# Antibody edits at the surface of a PemK/MazF toxin

The target was a bacterial PemK/MazF family toxin from a type II toxin-antitoxin system.

Target sequence: MNYDEWNEVKKAINNKDFVSNAKIGKVYWVNVGLNIGCEIYGKGDNFKRPVLVLNTFYISNNKAFLGVPLSSKTSKANKHKMIIIDKNKTEQALLLNQIRIFDNKRIISLSSIKITNDDFCKIVEKINKEVIPRTSVGTH

Starting antibody Fv, each chain numbered sequentially: VH: QVQLVQSGAEVKKPGASVKVSCKASGYTFTGSFINWVRQAPGQGLEWMGEIEPKDGYTYYDEKFQGRVTMTRDTSISTAYMELSRLRSDDTAVYYCARSNPLIDYSFDYWGQGTTVTVSS VL: DIQMTQSPSFLSASVGDRVTITCRASQSIQLELAWYQQKPEKAPKRLIYKASTLDSGVPSRFSGSGSGTEFTLTISSLQPEDFATYYCQQTNYVYDTFGQGTKLEIK

Computed backbone of the complex, before any changes:
């Protein structure tokens, strides 16, 4: 993995003037970059990966979104991974424990991967159940 | 100049199907999305779905899922909406409308509307 | 589903009046709201997008404001051609939703 190449791509992304819109429920190709350890990383020359938009924000007058990265590696489902079938009848894994904020400047283009409303609702429910705990932080 | 021209009015019997066309001109057809919206007499606007002309993928509102099919022919810049198993409460004006994802997802240009009447 | 609720459903006003129509979203839609004007037997026409951006060719007496869940359309001095039905629309979610409409009638 070449972190120096990613750093040059990252500088170019940060200097973009035009910012794409993100729409909740759509999947976009995103400059994910290179990260540390088990953290999600992007592939190829643009360090990219498809990302499902879960929510949108304005942070300090910049557009941002909460996204779930996708992987084509679907051989093993678990409580943090949900399998969908895209338009090309290819399985895609939603990596629910890799959710994070992205700046909209990282958006490259709309993906051909499509999420149904039923699947979107199940994804959100599964995140709320398996990723974000609902219990109190405890007592003595 | 952007223009969406729809096919003419239709009268159908219950149980039949209707296919409405929407011909686009004045822009790159595959660069924008086509949405379908209906309006029953005296009622508000009801979004039915969208088609992304570049790849042909569609999103349908739940109440039309299983009865609606949206397609396109990129060689003639035309979108189609077909509604099957028609009922009398499908009587409405059906609009196509463009959204430009590079600017905003709301609808900047609308077709003139196609009246579909479903009666025995 | 995101529900969009407009108020009032009906509004009577005179030429020259200042008119305000409100739209409420059941969940935050940030700034992703549009306003449309529809006259009888005509297709809707977009007036405003991104809550406050005036569409090309729309008179400056129209303005929009709001963010999150509460939005307003204001007509600063009502003209005879402004008597119509007005709709809001959210575009933050892939499944679009319209408000039920506000009919603006001459008093």
């Amino acid at each position: 993995m070449n972190y120096d190449e990613w750093n040059e791509v990252k500088k170019a992304i940060n200097n973009k003037d035009f910012v794409s819109n993100a729409k909740i429920g759509k999947v976009y190709w995103v400059n994910v970059g290179l990260n540390i350890g088990c953290e999600i990383y992007g592939k190829g020359d643009n360090f990219k990966r498809p990302v499902l938009v879960l929510n949108t924000f304005y942070i300090s007058n910049n557009k941002a979104f909460l996204g779930v990265p996708l992987s084509s590696k679907t051989s093993k489902a678990n409580k943090h991974k949900m399998i969908i079938i895209d338009k090309n009848k290819t399985e895609q894994a939603l990596l629910l424990n890799q959710i994070r904020i992205f700046d909209n400047k990282r958006i490259i283009s709309l993906s051909s991967i499509k999420i149904t409303n039923d699947d979107f609702c199940k994804i959100v429910e599964k995140i709320n159940k398996e990723v974000i705990p609902r219990t109190s932080v405890g007592t003595h | 100049q952007v223009q969406l021209v729809q096919s003419g009015a239709e009268v159908k019997k219950p149980g039949a199907s209707v296919k409405v066309s929407c011909k686009a001109s004045g822009y790159t057809f595959t660069g924008s999305f086509i949405n379908w919206v209906r309006q029953a007499p005296g009622q508000g606007l009801e979004w039915m779905g969208e088609i992304e002309p570049k790849d042909g993928y569609t999103y349908y509102d739940e109440k039309f899922q299983g009865r609606v099919t949206m397609t396109r022919d990129t060689s003639i810049s035309t979108a189609y909406m077909e509604l099957s198993r028609l009922r009398s409460d499908d009587t409405a004006v059906y609009y196509c409308a463009r959204s430009n994802p590079l600017i905003d997802y709301s609808f900047d240009y609308w077709g003139q509307g196609t009246t579909v009447t479903v009666s025995s | 589903d995101i529900q969009m609720t407009q108020s009032p459903s009906f509004l009577s006003a005179s030429v020259g009046d200042r008119v305000t129509i409100t739209c409420r979203a059941s969940q935050s839609i940030q700034l992703e709201l549009a306003w449309y004007q529809q006259k009888p037997e005509k297709a809707p026409k977009r007036l405003i997008y991104k809550a406050s951006t005036l569409d090309s060719g729309v008179p400056s007496r129209f303005s929009g404001s709001g963010s999150g869940t509460e939005f307003t359309l204001t007509i600063s001095s009502l003209q005879p051609e402004d008597f119509a039905t007005y709709y809001c629309q959210q575009t933050n979610y892939v499944y679009d939703t319209f408000g039920q409409g506000t009919k603006l009638e001459i008093k």

All structures and outcomes here were predicted rather than measured, and real binding may differ.

## Around target Lys26, Lys87 and Lys114

Trial 1 combined heavy-chain Glu50Tyr with light-chain Tyr95Arg. Glu50 had formed a salt bridge with target Lys26, while Tyr95 had packed against target Asn117 and hydrogen-bonded to its backbone. The mutant was predicted to be strongly affinity-reducing. It could not be placed reliably on the target, though losing a charge pair was a plausible cause.

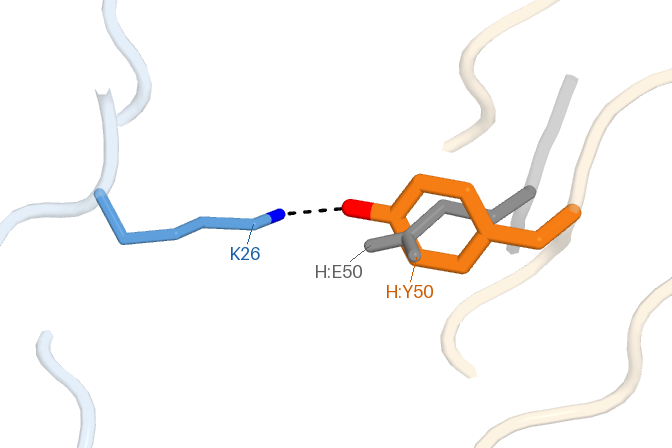
Heavy-chain Glu50Tyr beside target Lys26, with the old side chain gray, the new one orange and the target blue. These views use one predicted model apiece and draw its polar contacts as dashes; a bond that most other predictions lack is treated as absent in the text.

Trial 2 made heavy-chain Gly56Ile, where glycine had grazed target Lys87. This binder was predicted to outbind the starting design and became the running best. Ile56 found no lasting partner, but heavy-chain Thr58 gained a backbone hydrogen bond to target Lys114. Heavy-chain Glu52 lost its salt bridges to target Lys26 and Lys114, as did heavy-chain Asp55 to Lys114. Replacing flexible glycine may have favored a different loop shape.

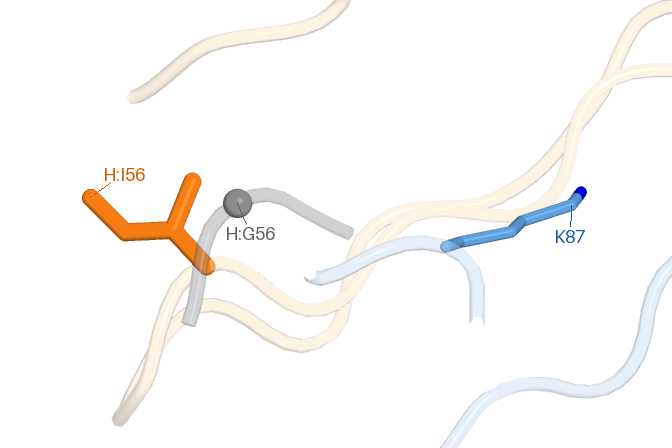
Heavy-chain Gly56Ile beside target Lys87.

## Target Leu110 and the Asn21 to Ile24 loop

Trial 3 paired heavy-chain Tyr57Asn and Tyr105Asp. Tyr57 had rested on target Leu110 and Ser112; Tyr105 had lain along target Asn21, Ala22 and Lys23 and hydrogen-bonded to Tyr28. When assessed, the binder outperformed the running best in the prediction, and both edits were carried forward. Asn57 still touched Leu110, while Asp105 met Asn21 and Lys23, hydrogen-bonding to the former. Backbone hydrogen bonds to target Asn21 and Lys114 disappeared, so the contacts did not readily explain the gain.

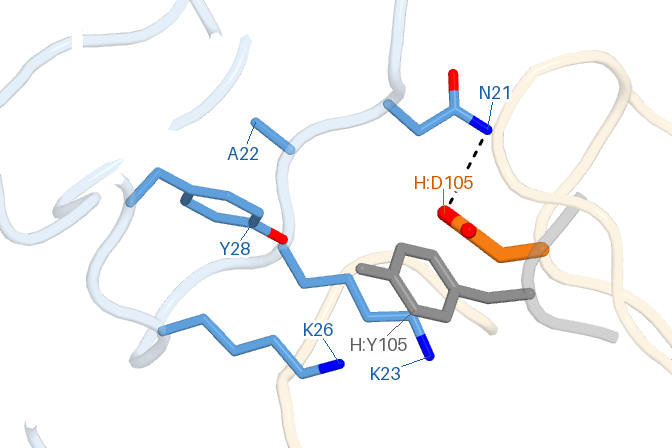
Heavy-chain Tyr105Asp with target Asn21, Ala22, Lys23 and Tyr28.

Trial 4 introduced light-chain Asn92Thr and Asp96Gly. Asn92 had hydrogen-bonded to target Thr56 and, backbone to backbone, to Ile24; Asp96 had formed a salt bridge with target Lys23. The prediction classed the pair as sharply affinity-reducing. Thr92 held on to Ile24, but the Thr56 bond and the salt bridge vanished, as did packing by light-chain Gln30 and Leu31. Either missing polar contact might have anchored that region.

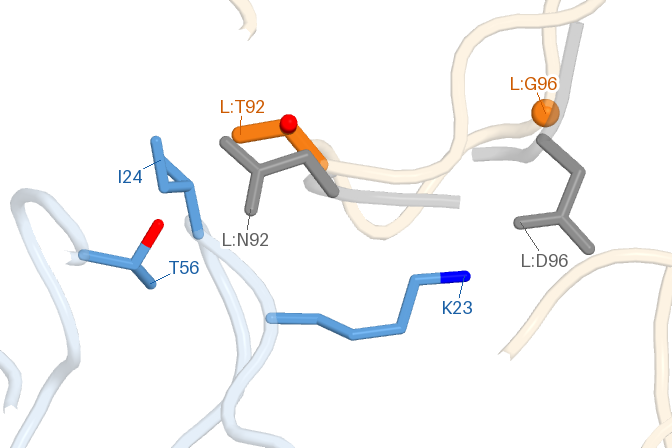
Light-chain Asn92Thr and Asp96Gly with target Lys23, Ile24 and Thr56.

## The strand carrying target Thr56 and Tyr58

Trial 5 made light-chain Gln30Trp and Glu32Trp. Gln30 had packed against target Thr56 and Tyr58 and bonded to the Thr56 backbone. Glu32 had hydrogen-bonded to Tyr58 and paired with target Lys63. The binder with these edits was predicted to fall far below the running best. Its placement was uncertain; added bulk or the lost negative charge could have been responsible.

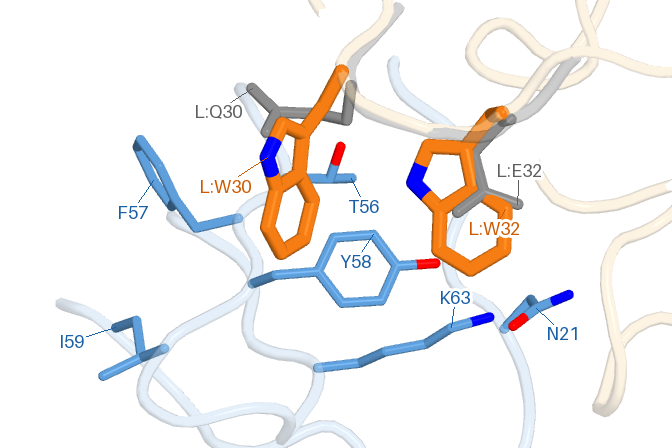
Light-chain Gln30Trp and Glu32Trp, overlaid on the earlier pose, with target Thr56, Tyr58 and Lys63.

Trial 6 joined heavy-chain Leu102Trp to light-chain Gln30Tyr. Leu102 had touched target Ser20, and Gln30 target Thr56 and Tyr58. On assessment, computed binding was far weaker than for the running best. Yet Tyr30 preserved glutamine's contacts, Trp102 added target Val19, and light-chain Lys50 gained a hydrogen bond to target Asn21. The contacts left this loss unexplained.

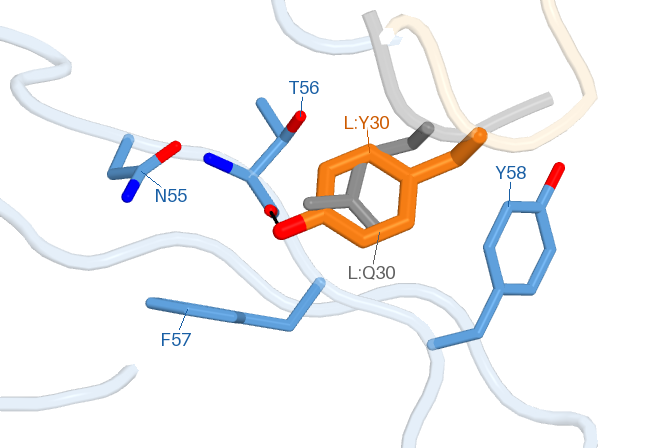
Light-chain Gln30Tyr with target Asn55, Thr56, Phe57 and Tyr58.

## Target Ile24 to Lys26

Trial 7 combined heavy-chain Tyr59Lys and light-chain Tyr93Trp. Tyr59 had leaned against target Lys26 and Lys114, and Tyr93 against target Ile24. The mutant's predicted class was strongly affinity-reducing. No dependable pose emerged. A lysine facing target lysines would invite repulsion, although the larger tryptophan could also have contributed.

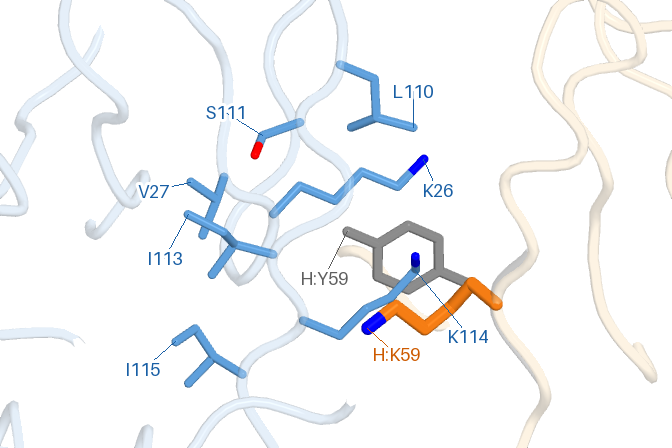
Heavy-chain Tyr59Lys, overlaid on the earlier pose, with target Lys26, Leu110 and Lys114.

Trial 8 made heavy-chain Asp104Glu and light-chain Val94Ala. Asp104 had only brushed target Asn21; Val94 had contacted target Gly25 and Lys26 and shared a backbone hydrogen bond with Ile24. This binder was predicted to roughly match the running best and was not kept. The contacts were unchanged, probably because Asp104 was peripheral and a backbone bond needs no particular side chain.

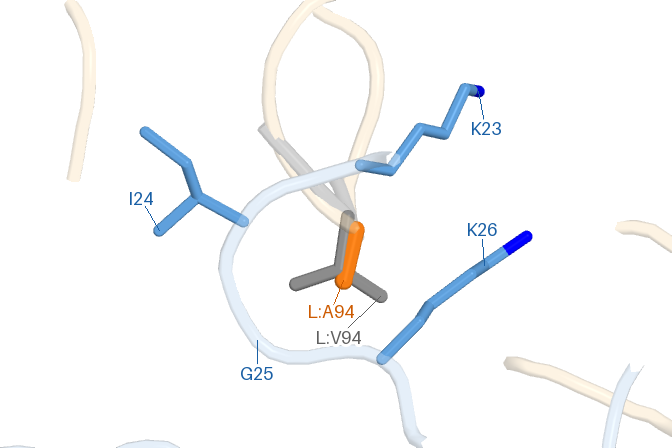
Light-chain Val94Ala with target Ile24, Gly25 and Lys26.

## The target's Leu110, Tyr58 and Asn21 patches

Trial 9 paired heavy-chain Asn57Met with light-chain Leu31Trp. Asn57 had touched target Leu110, and Leu31 target Tyr58. Once assessed, the binder was expected to underperform the running best by a wide margin. Met57 also reached target Ser112, Trp31 stayed on Tyr58, and backbone bonds to target Asn21 and Lys114 returned. However, heavy-chain Phe33 left Leu110, heavy-chain Leu102 left target Ser20, and light-chain Gln30 left Tyr58, suggesting that the added bulk shifted the fit.

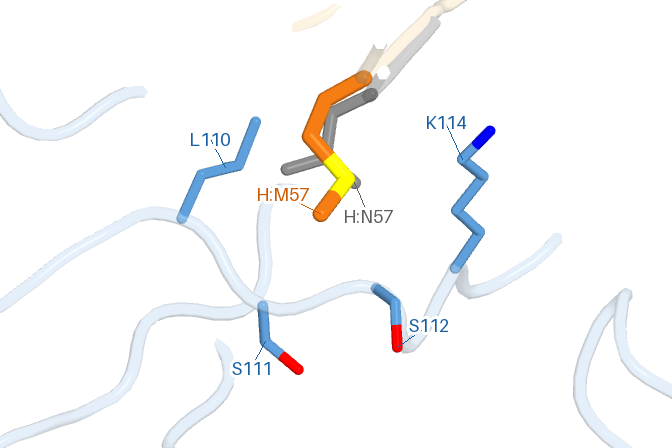
Heavy-chain Asn57Met with target Leu110, Ser112 and Lys114.

Trial 10 made heavy-chain Asp105Tyr alone, replacing an aspartate that had contacted target Asn21 and Lys23. The reversal was predicted to be affinity-neutral, so Asp105 stayed. Tyrosine regained target Ala22 and Tyr28, and hydrogen bonds formed elsewhere to target Asn21 and Ser111, but light-chain Glu32 lost its salt bridge to target Lys63. These changes may have cancelled out.

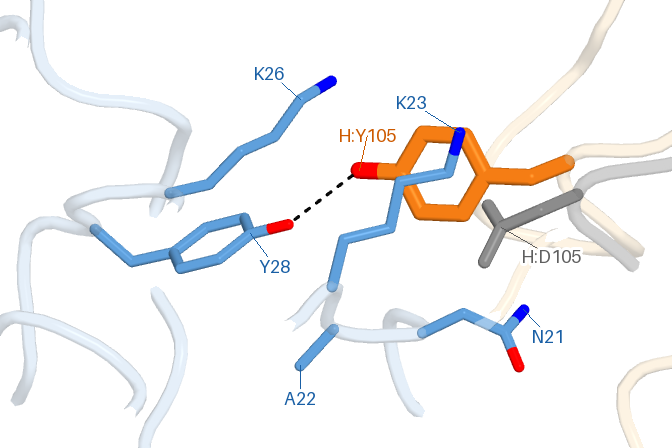
Heavy-chain Asp105Tyr with target Asn21, Ala22, Lys23 and Tyr28.

Trial 11 made the other reversal, heavy-chain Asn57Tyr, where asparagine had rested on target Leu110. The binder with tyrosine was predicted to underperform the running best. Tyr57 nevertheless spanned target Leu110, Ser111 and Ser112, and heavy-chain Thr58 regained its bond to target Lys114. Together with trial 10, this pointed to position 57 as the source of trial 3's gain, perhaps because a large ring fitted poorly there.

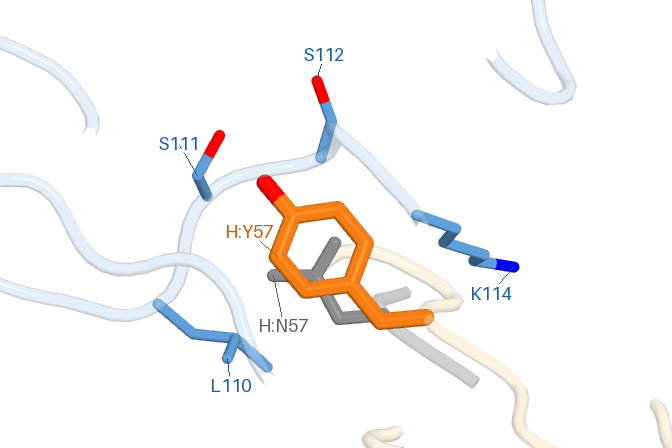
Heavy-chain Asn57Tyr with target Leu110, Ser111 and Ser112.

Trial 12 combined heavy-chain Asn57Ile and light-chain Gln30Val, replacing amides that had met target Leu110 and target Thr56 and Tyr58, respectively. The assessed binder outperformed the running best in predicted binding and took its place. Ile57 packed against target Leu110 and Ser112, heavy-chain Thr58 bonded to target Lys114 through backbone and side chain, and Val30 retained only Tyr58. Compact, branched hydrophobic residues plausibly suited these leucine and tyrosine surfaces, but neither edit was tested alone.

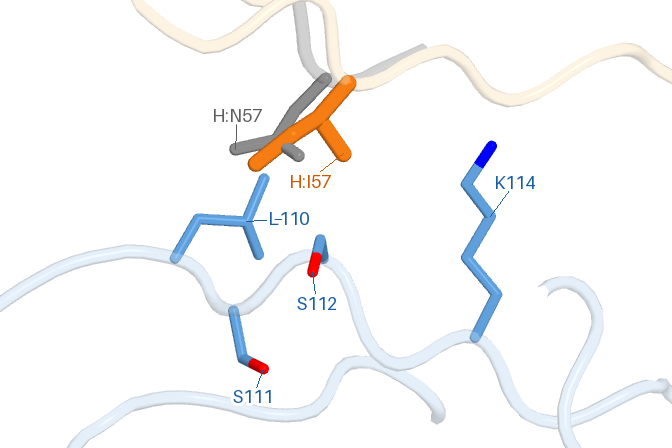
Heavy-chain Asn57Ile with target Leu110, Ser112 and Lys114.

Trial 13 made heavy-chain Asp105Tyr with light-chain Thr91Val. Asp105 had lain against target Asn21 and Lys23, while Thr91 had scarcely reached Lys23. The mutant was computed to be affinity-neutral and was set aside. Tyr105 again added target Ala22 and Tyr28 without evident benefit, and Val91 probably remained too peripheral to matter.

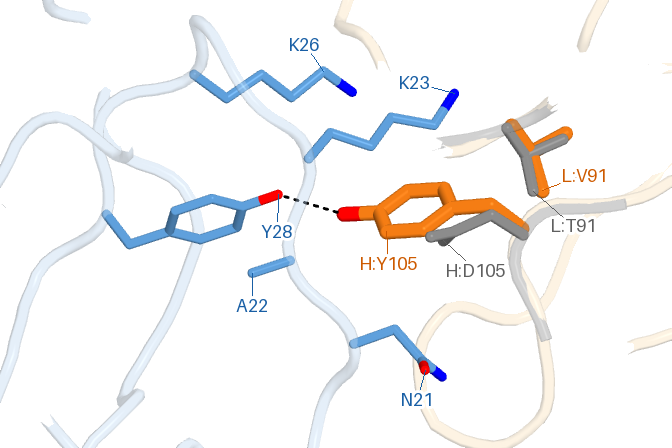
Heavy-chain Asp105Tyr and light-chain Thr91Val with target Asn21, Lys23 and Tyr28.

Trial 14 introduced heavy-chain Ile57His and light-chain Leu31Val. Ile57 had covered target Leu110 and Ser112, and Leu31 target Tyr58. This binder was predicted to trail the running best. His57 kept the same partners, but Val31 hardly reached Tyr58, light-chain Val30 lost it, and light-chain Glu32 released both Tyr58 and target Lys63. The shorter valine may have loosened this patch, though histidine could have shared the cost.

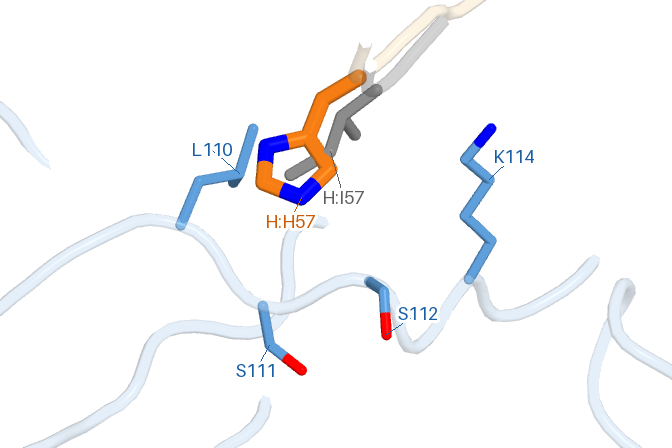
Heavy-chain Ile57His with target Leu110, Ser112 and Lys114.

## Around target Gly25 and Lys26

Trial 15 paired heavy-chain Tyr59Ala with light-chain Val94Thr. Tyr59 had packed against target Lys26 and Lys114, and Val94 had lain along target Ile24 to Lys26. On assessment, the binder was predicted to underperform the running best. Ala59 made no persistent contact, whereas Thr94 added hydrogen bonds to the Ile24 and Lys26 backbone but left target Gly25. Losing the ring's packing against the lysines was a likely, though unisolated, cause.

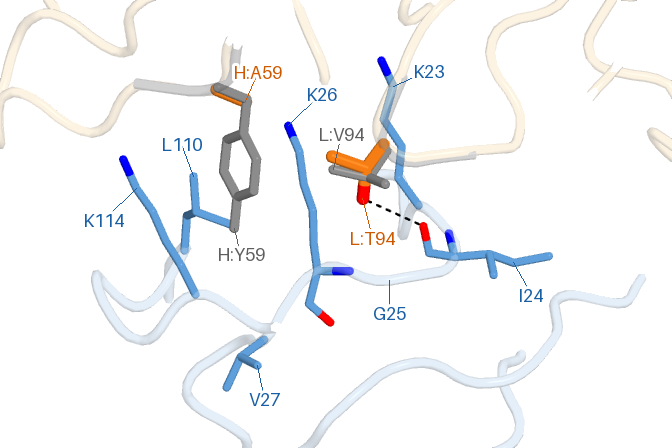
Light-chain Val94Thr and heavy-chain Tyr59Ala with target Ile24, Lys26 and Lys114.

Trial 16 combined heavy-chain Asp105Tyr and light-chain Val94Tyr. Asp105 had touched target Asn21 and Lys23, and Val94 target Ile24 to Lys26. The binder with both tyrosines was expected to roughly match the running best, which was retained. Tyr105 repeated its trade, gaining contacts around target Asn21 and Tyr28 while the salt bridge to target Lys63 lapsed. Tyr94 kept valine's contacts, again suggesting that backbone mattered more than size there.

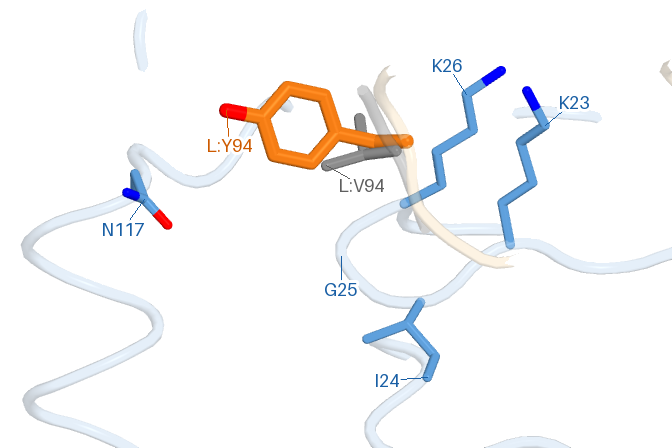
Light-chain Val94Tyr with target Ile24, Gly25, Lys26 and Asn117.

## The whole interface

The best design came from trial 12 and was predicted to bind far better than the start. It carried heavy-chain Gly56Ile, Tyr57Ile and Tyr105Asp, with light-chain Gln30Val.

Final sequence: VH: QVQLVQSGAEVKKPGASVKVSCKASGYTFTGSFINWVRQAPGQGLEWMGEIEPKDIITYYDEKFQGRVTMTRDTSISTAYMELSRLRSDDTAVYYCARSNPLIDDSFDYWGQGTTVTVSS VL: DIQMTQSPSFLSASVGDRVTITCRASQSIVLELAWYQQKPEKAPKRLIYKASTLDSGVPSRFSGSGSGTEFTLTISSLQPEDFATYYCQQTNYVYDTFGQGTKLEIK

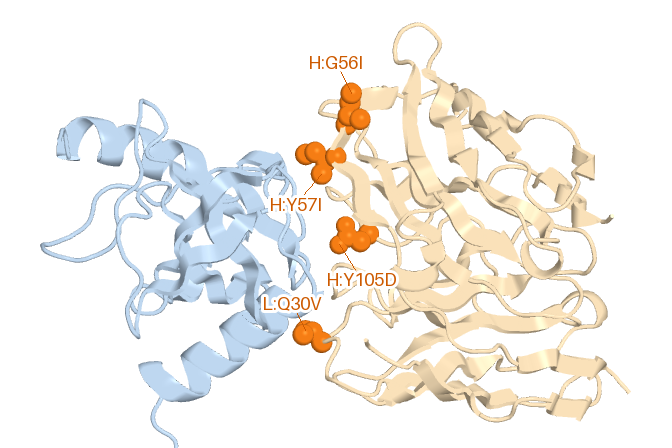
The final complex, target pale blue and binder pale orange, with side chains that differ from the start as orange spheres.

On the heavy chain, the predictions favored isoleucine over glycine at 56 and a compact side chain at 57 against target Leu110. They also favored designs retaining acidic Glu50 and aromatic Tyr59 beside target Lys26. On the light chain, the preferred arrangement set aliphatic Val30 and Leu31 against target Tyr58, acidic Glu32 and Asp96 opposite target Lys63 and Lys23, and Asn92 to Val94 along target Ile24. Most of these preferences rested on paired edits.

Heavy-chain 105 accepted aspartate or tyrosine, and light-chain 94 tolerated small and large residues. The predictions disfavored tyrosine at heavy-chain 57 and variants that put large aromatics at light-chain 30 to 32, removed the acids at heavy-chain 50 or light-chain 32 or 96, or placed lysine at heavy-chain 59. Extra contacts alone were a poor guide to predicted affinity.